The target is suppressor of cytokine signaling 2.

Target sequence: MTCHSPESTETIENERTDTESRVVDSDETRIGQAMRDLKNTGWYWGSLTANEAKEILQDASEGTFLVRDSSQRDYLFTISAMTSAGPTNLRIEYKEGKFKLDSVVLIKPKLKQFDSVVHLVEHYVQLSRTTSKGASSGASKSLAPPNGTVQLLLTKPVYTATPSLQHLSRIAINNATRQVQELPLPNRLKNYLTDYSYNV

Starting minibinder sequence: MRILNKKEAEMYRAILEIVNAQLDFDYHQLGYLEEKLASGFASKRTLLMIRFTREDIRFLESSKRELEEGIRKYENQ

Predicted starting complex, target first:
Amino acid sequence: MTCHSPESTETIENERTDTESRVVDSDETRIGQAMRDLKNTGWYWGSLTANEAKEILQDASEGTFLVRDSSQRDYLFTISAMTSAGPTNLRIEYKEGKFKLDSVVLIKPKLKQFDSVVHLVEHYVQLSRTTSKGASSGASKSLAPPNGTVQLLLTKPVYTATPSLQHLSRIAINNATRQVQELPLPNRLKNYLTDYSYNV
Amino acid sequence: MRILNKKEAEMYRAILEIVNAQLDFDYHQLGYLEEKLASGFASKRTLLMIRFTREDIRFLESSKRELEEGIRKYENQ
């Protein structure tokens, strides 16, 4: 809809300039925000290599995961996870402001798209919890499907040693967010320290 | 700027620890990304990640200096 707002027609007259600026700002903003959000999780390992991720995961329980930079040219991020078939890498596709898992990993005909990597991970962790809860209520142990495909299970992250305010809050500090807002610091730093809204 | 009280100084020290850890992460990340660029294994998105990492470093270094100044003034009173 190029014109549905009660705003003036001047907005419409500048639409090409505004659209070009919004597209550039939108892509840059989304990638920048994705990097910022991931750093706040405590389970974004950045430049960790595929081999290093395998070493961390080889002794981990099934469903253990982390996020790292992709070694592949066309992908930004990869989930490395322990699966029933051993450590596995799950590439995250980014296109036009949305993130989704590489379709080769999941058999579903249409993969859900997300506005952030953290929302993507939260979704699949929650899906794994719902599936596991149903299975433990009376089903057999999780088995590989009869055709030999690997089921994706994401249960818990591997946290880095890098401290963050969210990480400290989980350990001990009940009022840290409110106390930070009261400090004589620039608002950008206050927001940097306190922005996190995900459940993983 | 005003002199911090004891609680504020303790918070500044805790925040400085976080900022230093985030700088460490960013410098390591920047080194990785710049190596990809130098080896010719960089995409347009790699260049964006480099730019954002450098901007984050600049911001965190400025934040670090401000935190250190506040702590220094408290300790020298």

Every structure and outcome here is a computed prediction, untested by experiment.

If we introduce Met49Phe and Phe52His into the binder's second helix, predicted binding holds about steady. Phe49 keeps methionine's contact with target Met35 and also reaches Asp69, Leu76 and Phe77. His52 stays against target Gly32 and hydrogen bonds to the Glu28 backbone, but gives up Met35. The gains and losses may cancel, and the start remains the running best.

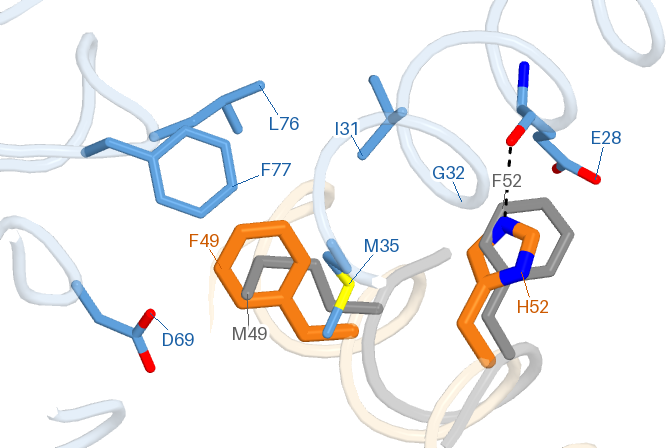
Met49Phe and Phe52His, with old side chains gray, new ones orange, and target residues including Glu28, Met35 and Phe77 blue. Only one of the repeated predictions is pictured each time, with dashes for its possible hydrogen bonds; the discussion ignores those that don't recur across predictions.

The Gln29His and Leu67Glu variant's predicted affinity sinks below the running best. Binder Gln29 normally hydrogen bonds to target Tyr44, Asp69 and the Ser47 backbone, while binder Leu67 rests on target Leu185. This candidate cannot be placed reliably, so I can only infer that histidine fits the polar network poorly, that glutamate dislikes the greasy surface, or both.

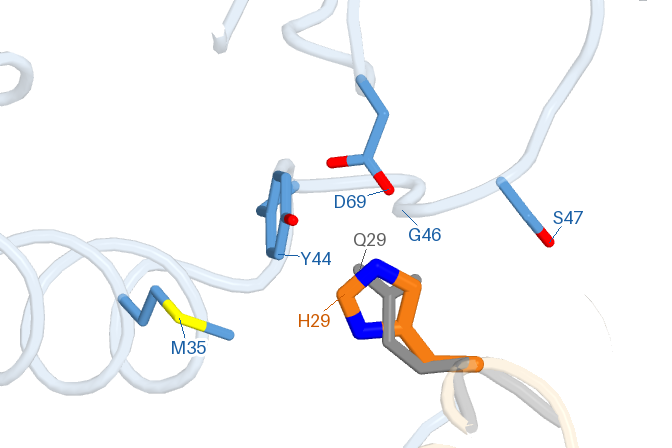
Gln29His overlaid on the earlier pose, near target Tyr44, Ser47 and Asp69.

With Asp26Leu and Asp56Ser, the modelled complex seems more loosely bound. The two aspartates, one on each binder helix, both form salt bridges with target Lys39. The new contacts are uncertain, but neither replacement is charged, so the lysine presumably loses its partners.

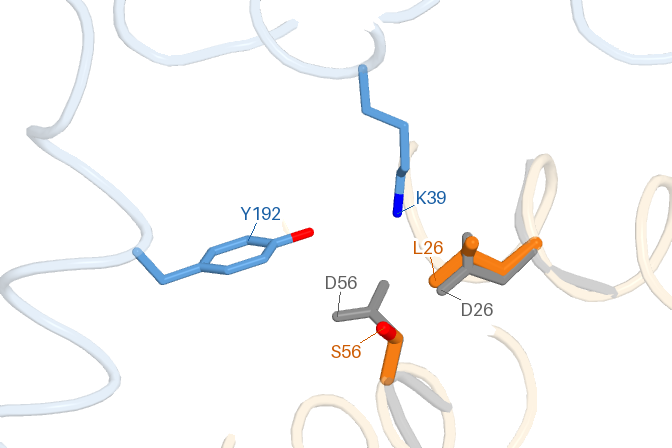
Asp26Leu and Asp56Ser overlaid on the earlier pose, near target Lys39 and Tyr192.

If we introduce Met49Asp and Phe59Tyr, we can expect looser binding. Binder Met49 lies against target Met35, and binder Phe59 against target Arg188, Leu189 and Tyr192. No dependable arrangement emerges for the variant. Both mutations add polarity to largely nonpolar contacts, and either could be responsible.

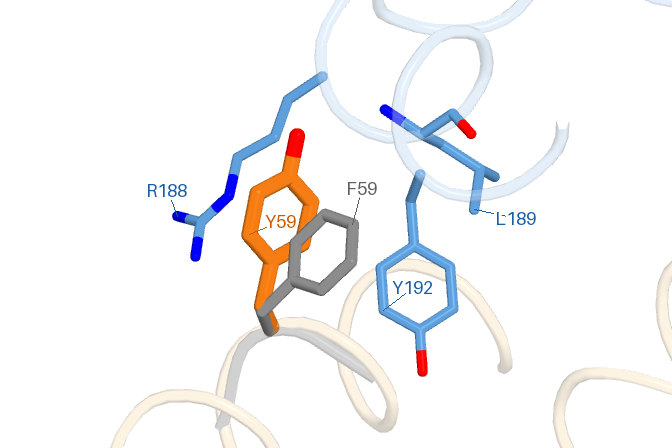
Phe59Tyr overlaid on the earlier pose, near target Arg188, Leu189 and Tyr192.

The Arg51Tyr and Glu66Gly variant's computed affinity falls below the running best. In the second helix, Arg51 pairs with target Glu28 and Glu66 leans on target Pro186. The variant's placement is unclear, but tyrosine cannot keep the salt bridge, and glycine removes a side chain and may weaken the helix.

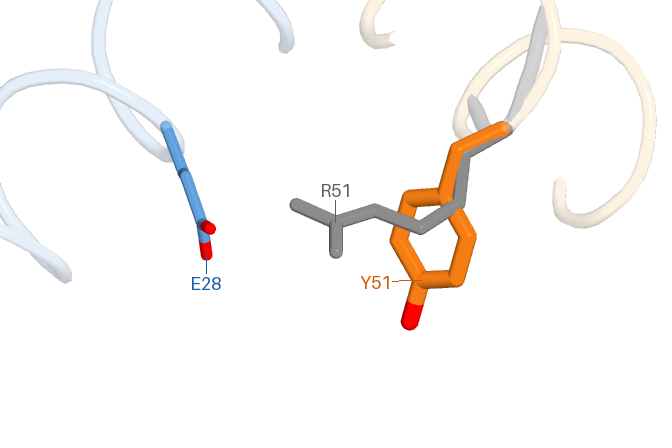
Arg51Tyr overlaid on the earlier pose, beside target Glu28.

With Arg45Gly and Phe52Glu, the predicted complex seems less tightly bound. Binder Arg45 stretches across target Ile31, Leu76 and Tyr94, and binder Phe52 covers target Glu28, Gly32 and Met35. Without a trustworthy new structure, the likely costs are lost packing and an acid placed beside target Glu28.

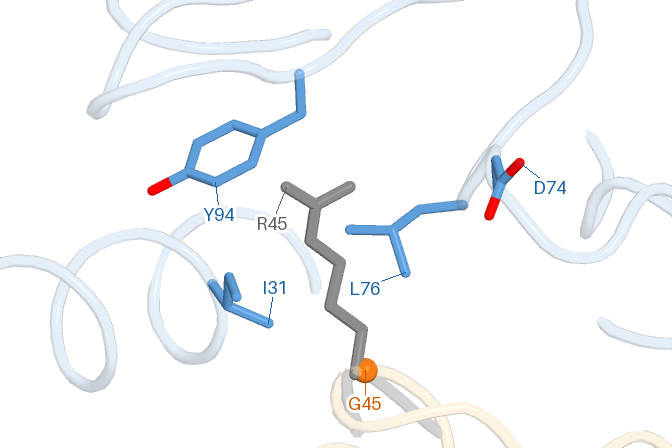
Arg45Gly overlaid on the earlier pose, near target Ile31, Leu76 and Tyr94.

If we introduce Met11Arg and Leu67Glu, the prediction is weaker binding. Met11, in the first helix, touches target Gln179, Val180 and Leu183, and binder Leu67 touches nearby target Leu185. Where the replacements settle is unresolved, though charge plausibly suits this nonpolar stretch badly. Both candidates carrying Leu67Glu lose ground, but neither isolates it.

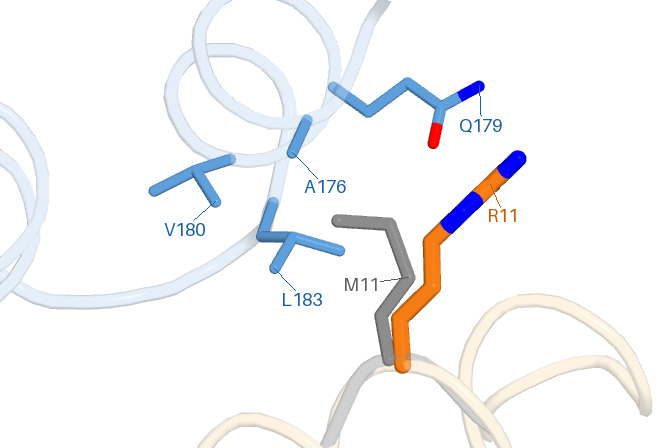
Met11Arg overlaid on the earlier pose, near target Gln179, Val180 and Leu183.

The Tyr12Phe and Glu66Tyr variant's predicted affinity rises above the running best. Phe12 keeps the first helix against target Leu183, Pro184 and Leu185, but lacks the hydroxyl that bonded to the Pro184 backbone. Binder Tyr66 now supplies that bond from the second helix, and covers target Leu185 as well as Pro186. The mutations may be complementary, moving a hydrogen bond while adding an aromatic ring. Both carry forward.

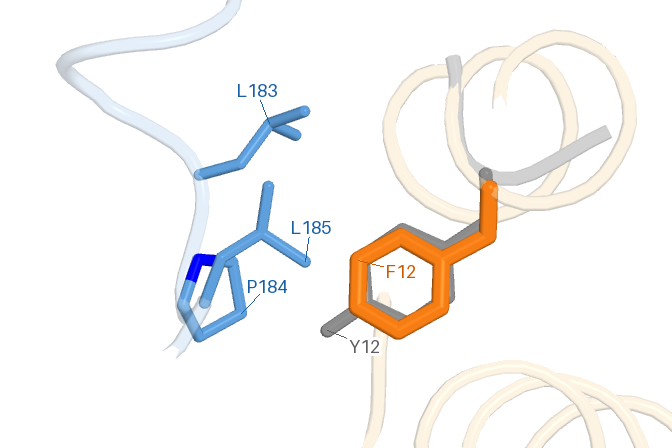
Tyr12Phe beside target Leu183, Pro184 and Leu185.

With Leu48Tyr, the modelled complex seems more tightly bound. Leucine, early in the second helix, reaches only target Glu28. Tyrosine spreads over target Asp25, Asp27, Glu28 and Ile31 and hydrogen bonds to Asp25. A larger ring with a polar tip probably suits this acidic edge. Binder Phe52 also gains packing, while binder Gln22 loses hydrogen bonds. Tyr48 joins the running best.

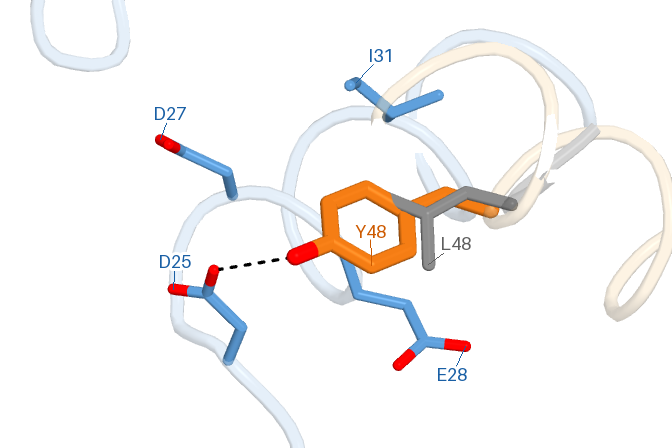
Leu48Tyr beside target Asp25, Asp27, Glu28 and Ile31.

If we introduce Phe25Trp and Asp56Glu, predicted binding loosens. In the first helix, Trp25 keeps phenylalanine's contacts with target Tyr44 and Gly46 but trades Trp45 for Lys39. Binder Glu56 retains the salt bridge to target Lys39 and presses against it and Tyr192, while binder Phe52 loses touch with that lysine. Crowding is possible, but the contacts do not clearly explain the drop. Neither mutation is kept.

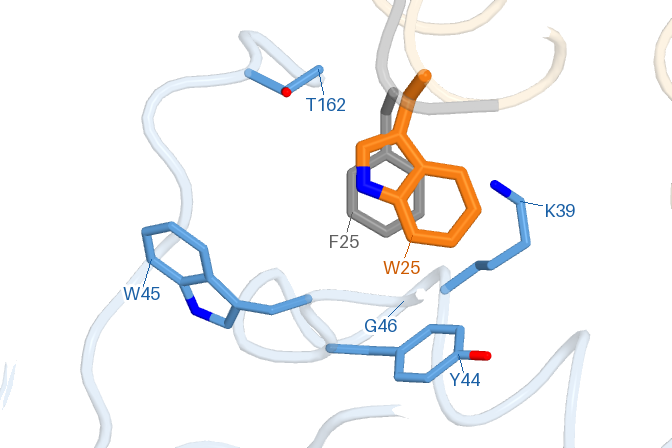
Phe25Trp beside target Lys39, Tyr44, Trp45 and Gly46.

The Ile18Phe and Thr53Val variant's computed affinity climbs above the running best. Ile18, in the first helix, contacts target Pro163, Ser164 and Leu193, whereas phenylalanine reaches a more hydrophobic cluster of Leu165, Tyr192, Leu193 and Tyr196. Binder position 53 only grazes target Met35 either way. Elsewhere, binder Asp56 gains a hydrogen bond to target Tyr192, and binder Gln29 loses one to target Ser47. The new ring is a plausible explanation, but the effects are not separated, and both mutations carry forward.

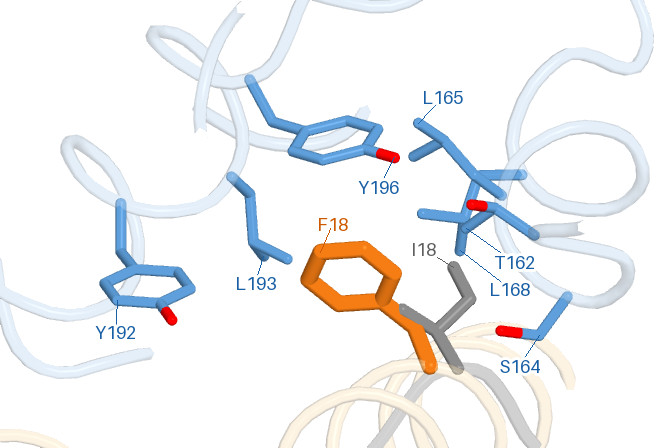
Ile18Phe among target Leu165, Tyr192, Leu193 and Tyr196.

With Ser63Tyr, the predicted complex seems far more loosely bound. The small serine in the second helix sits against target Leu189. Tyrosine instead meets target Pro184 and Leu185, and the binder docks differently. This suggests that the original arrangement has no room for the ring, and Ser63 stays.

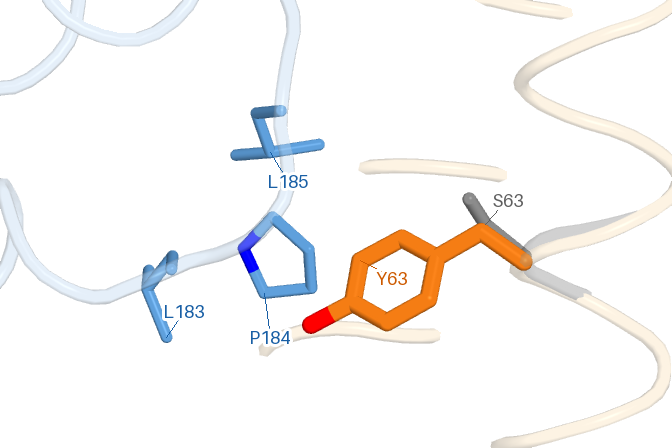
Ser63Tyr near target Leu183, Pro184 and Leu185, with the old binder overlaid on the new pose.

If we introduce Tyr48Phe and Phe59Val, we can expect much looser binding. Phe48 lacks the hydroxyl that bonds to target Asp25, and Val59 is probably too short to span target Arg188, Leu189 and Tyr192 as the ring does. No reliable binding geometry emerges, and the loss cannot be assigned to either mutation. Both are dropped.

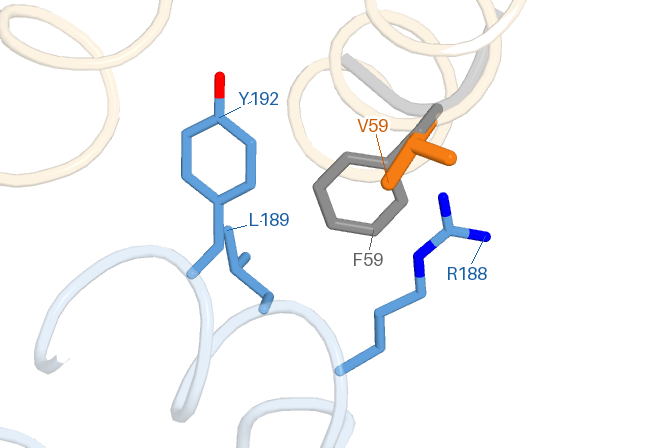
Phe59Val overlaid on the earlier pose, near target Arg188, Leu189 and Tyr192.

The Arg2Trp and Tyr48Arg variant's predicted affinity sinks below the running best. Arg2, in the binder's opening loop, only brushes target Pro184, and tryptophan finds no lasting contact. Arg48 lies along target Asp27, Glu28 and Ile31 but loses the hydrogen bond to Asp25 and forms no salt bridge. The bond from binder Asp56 to target Tyr192 also disappears. Opposite charge alone may not replace tyrosine's fit.

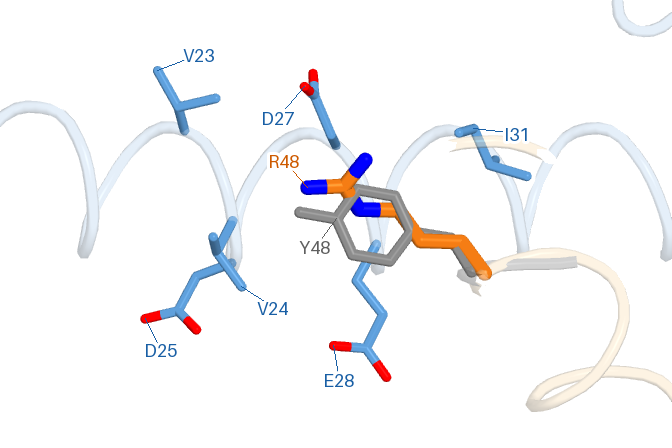
Tyr48Arg beside target Asp25, Asp27, Glu28 and Ile31.

With Leu4Gln and Leu60His, the modelled complex seems about as tightly bound. Gln4 gives up leucine's loop contact with target Pro184. His60, in the second helix, rests on target Tyr192 as leucine does, although binder Asp56 loses its hydrogen bond there. Both positions appear to tolerate these polar replacements, and the running best is unchanged.

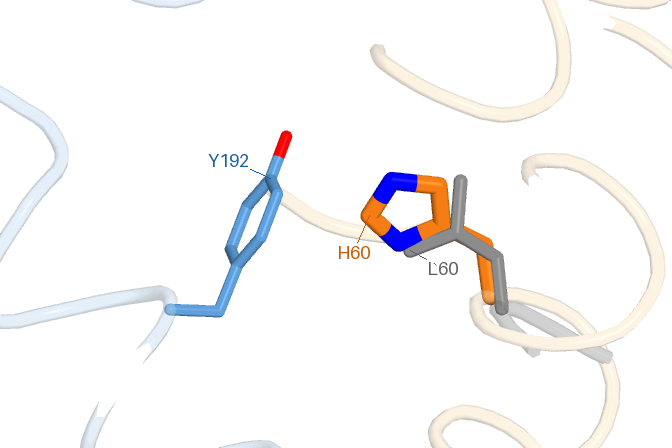
Leu60His beside target Tyr192.

The best candidate overall carries Tyr12Phe, Ile18Phe, Leu48Tyr, Thr53Val and Glu66Tyr. Its interface is modelled with confidence, and its predicted binding ranks far above the start.

Final sequence: MRILNKKEAEMFRAILEFVNAQLDFDYHQLGYLEEKLASGFASKRTLYMIRFVREDIRFLESSKRYLEEGIRKYENQ

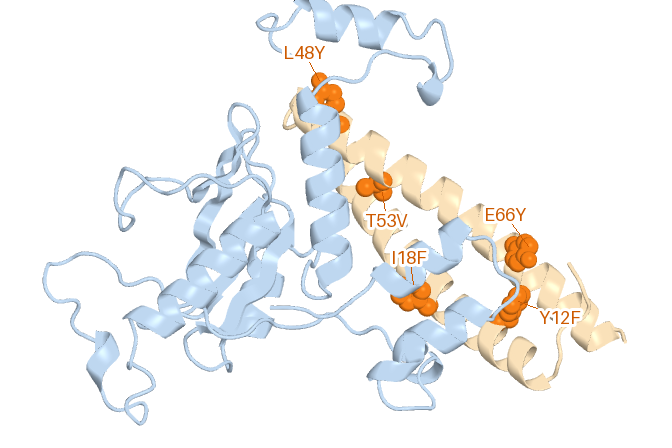
The final complex, with the target pale blue, the binder pale orange and side chains that differ from the start as orange spheres.

For this target, the predictions favor aromatic side chains over the hydrophobic surfaces: binder Phe12 and Tyr66 on target residues 184 to 186, binder Phe18 against target Leu165 and Tyr196, and binder Phe59 over target Leu189 and Tyr192. They also favor keeping the packing from binder Phe25, Arg45, Met49 and Phe52, although Phe49 with His52 is tolerated.

On the polar side, the preferred designs offer Tyr48 to target Asp25, Arg51 to target Glu28, Gln29 to target Tyr44 and Asp69, and Asp26 and Asp56 to target Lys39. The predictions argue against a bulky ring at binder position 63. More tentatively, because those mutations come in pairs, they argue against adding charge at binder positions 11, 49, 52 or 67, putting glycine in the second helix, shrinking Phe59, or removing the acids around target Lys39.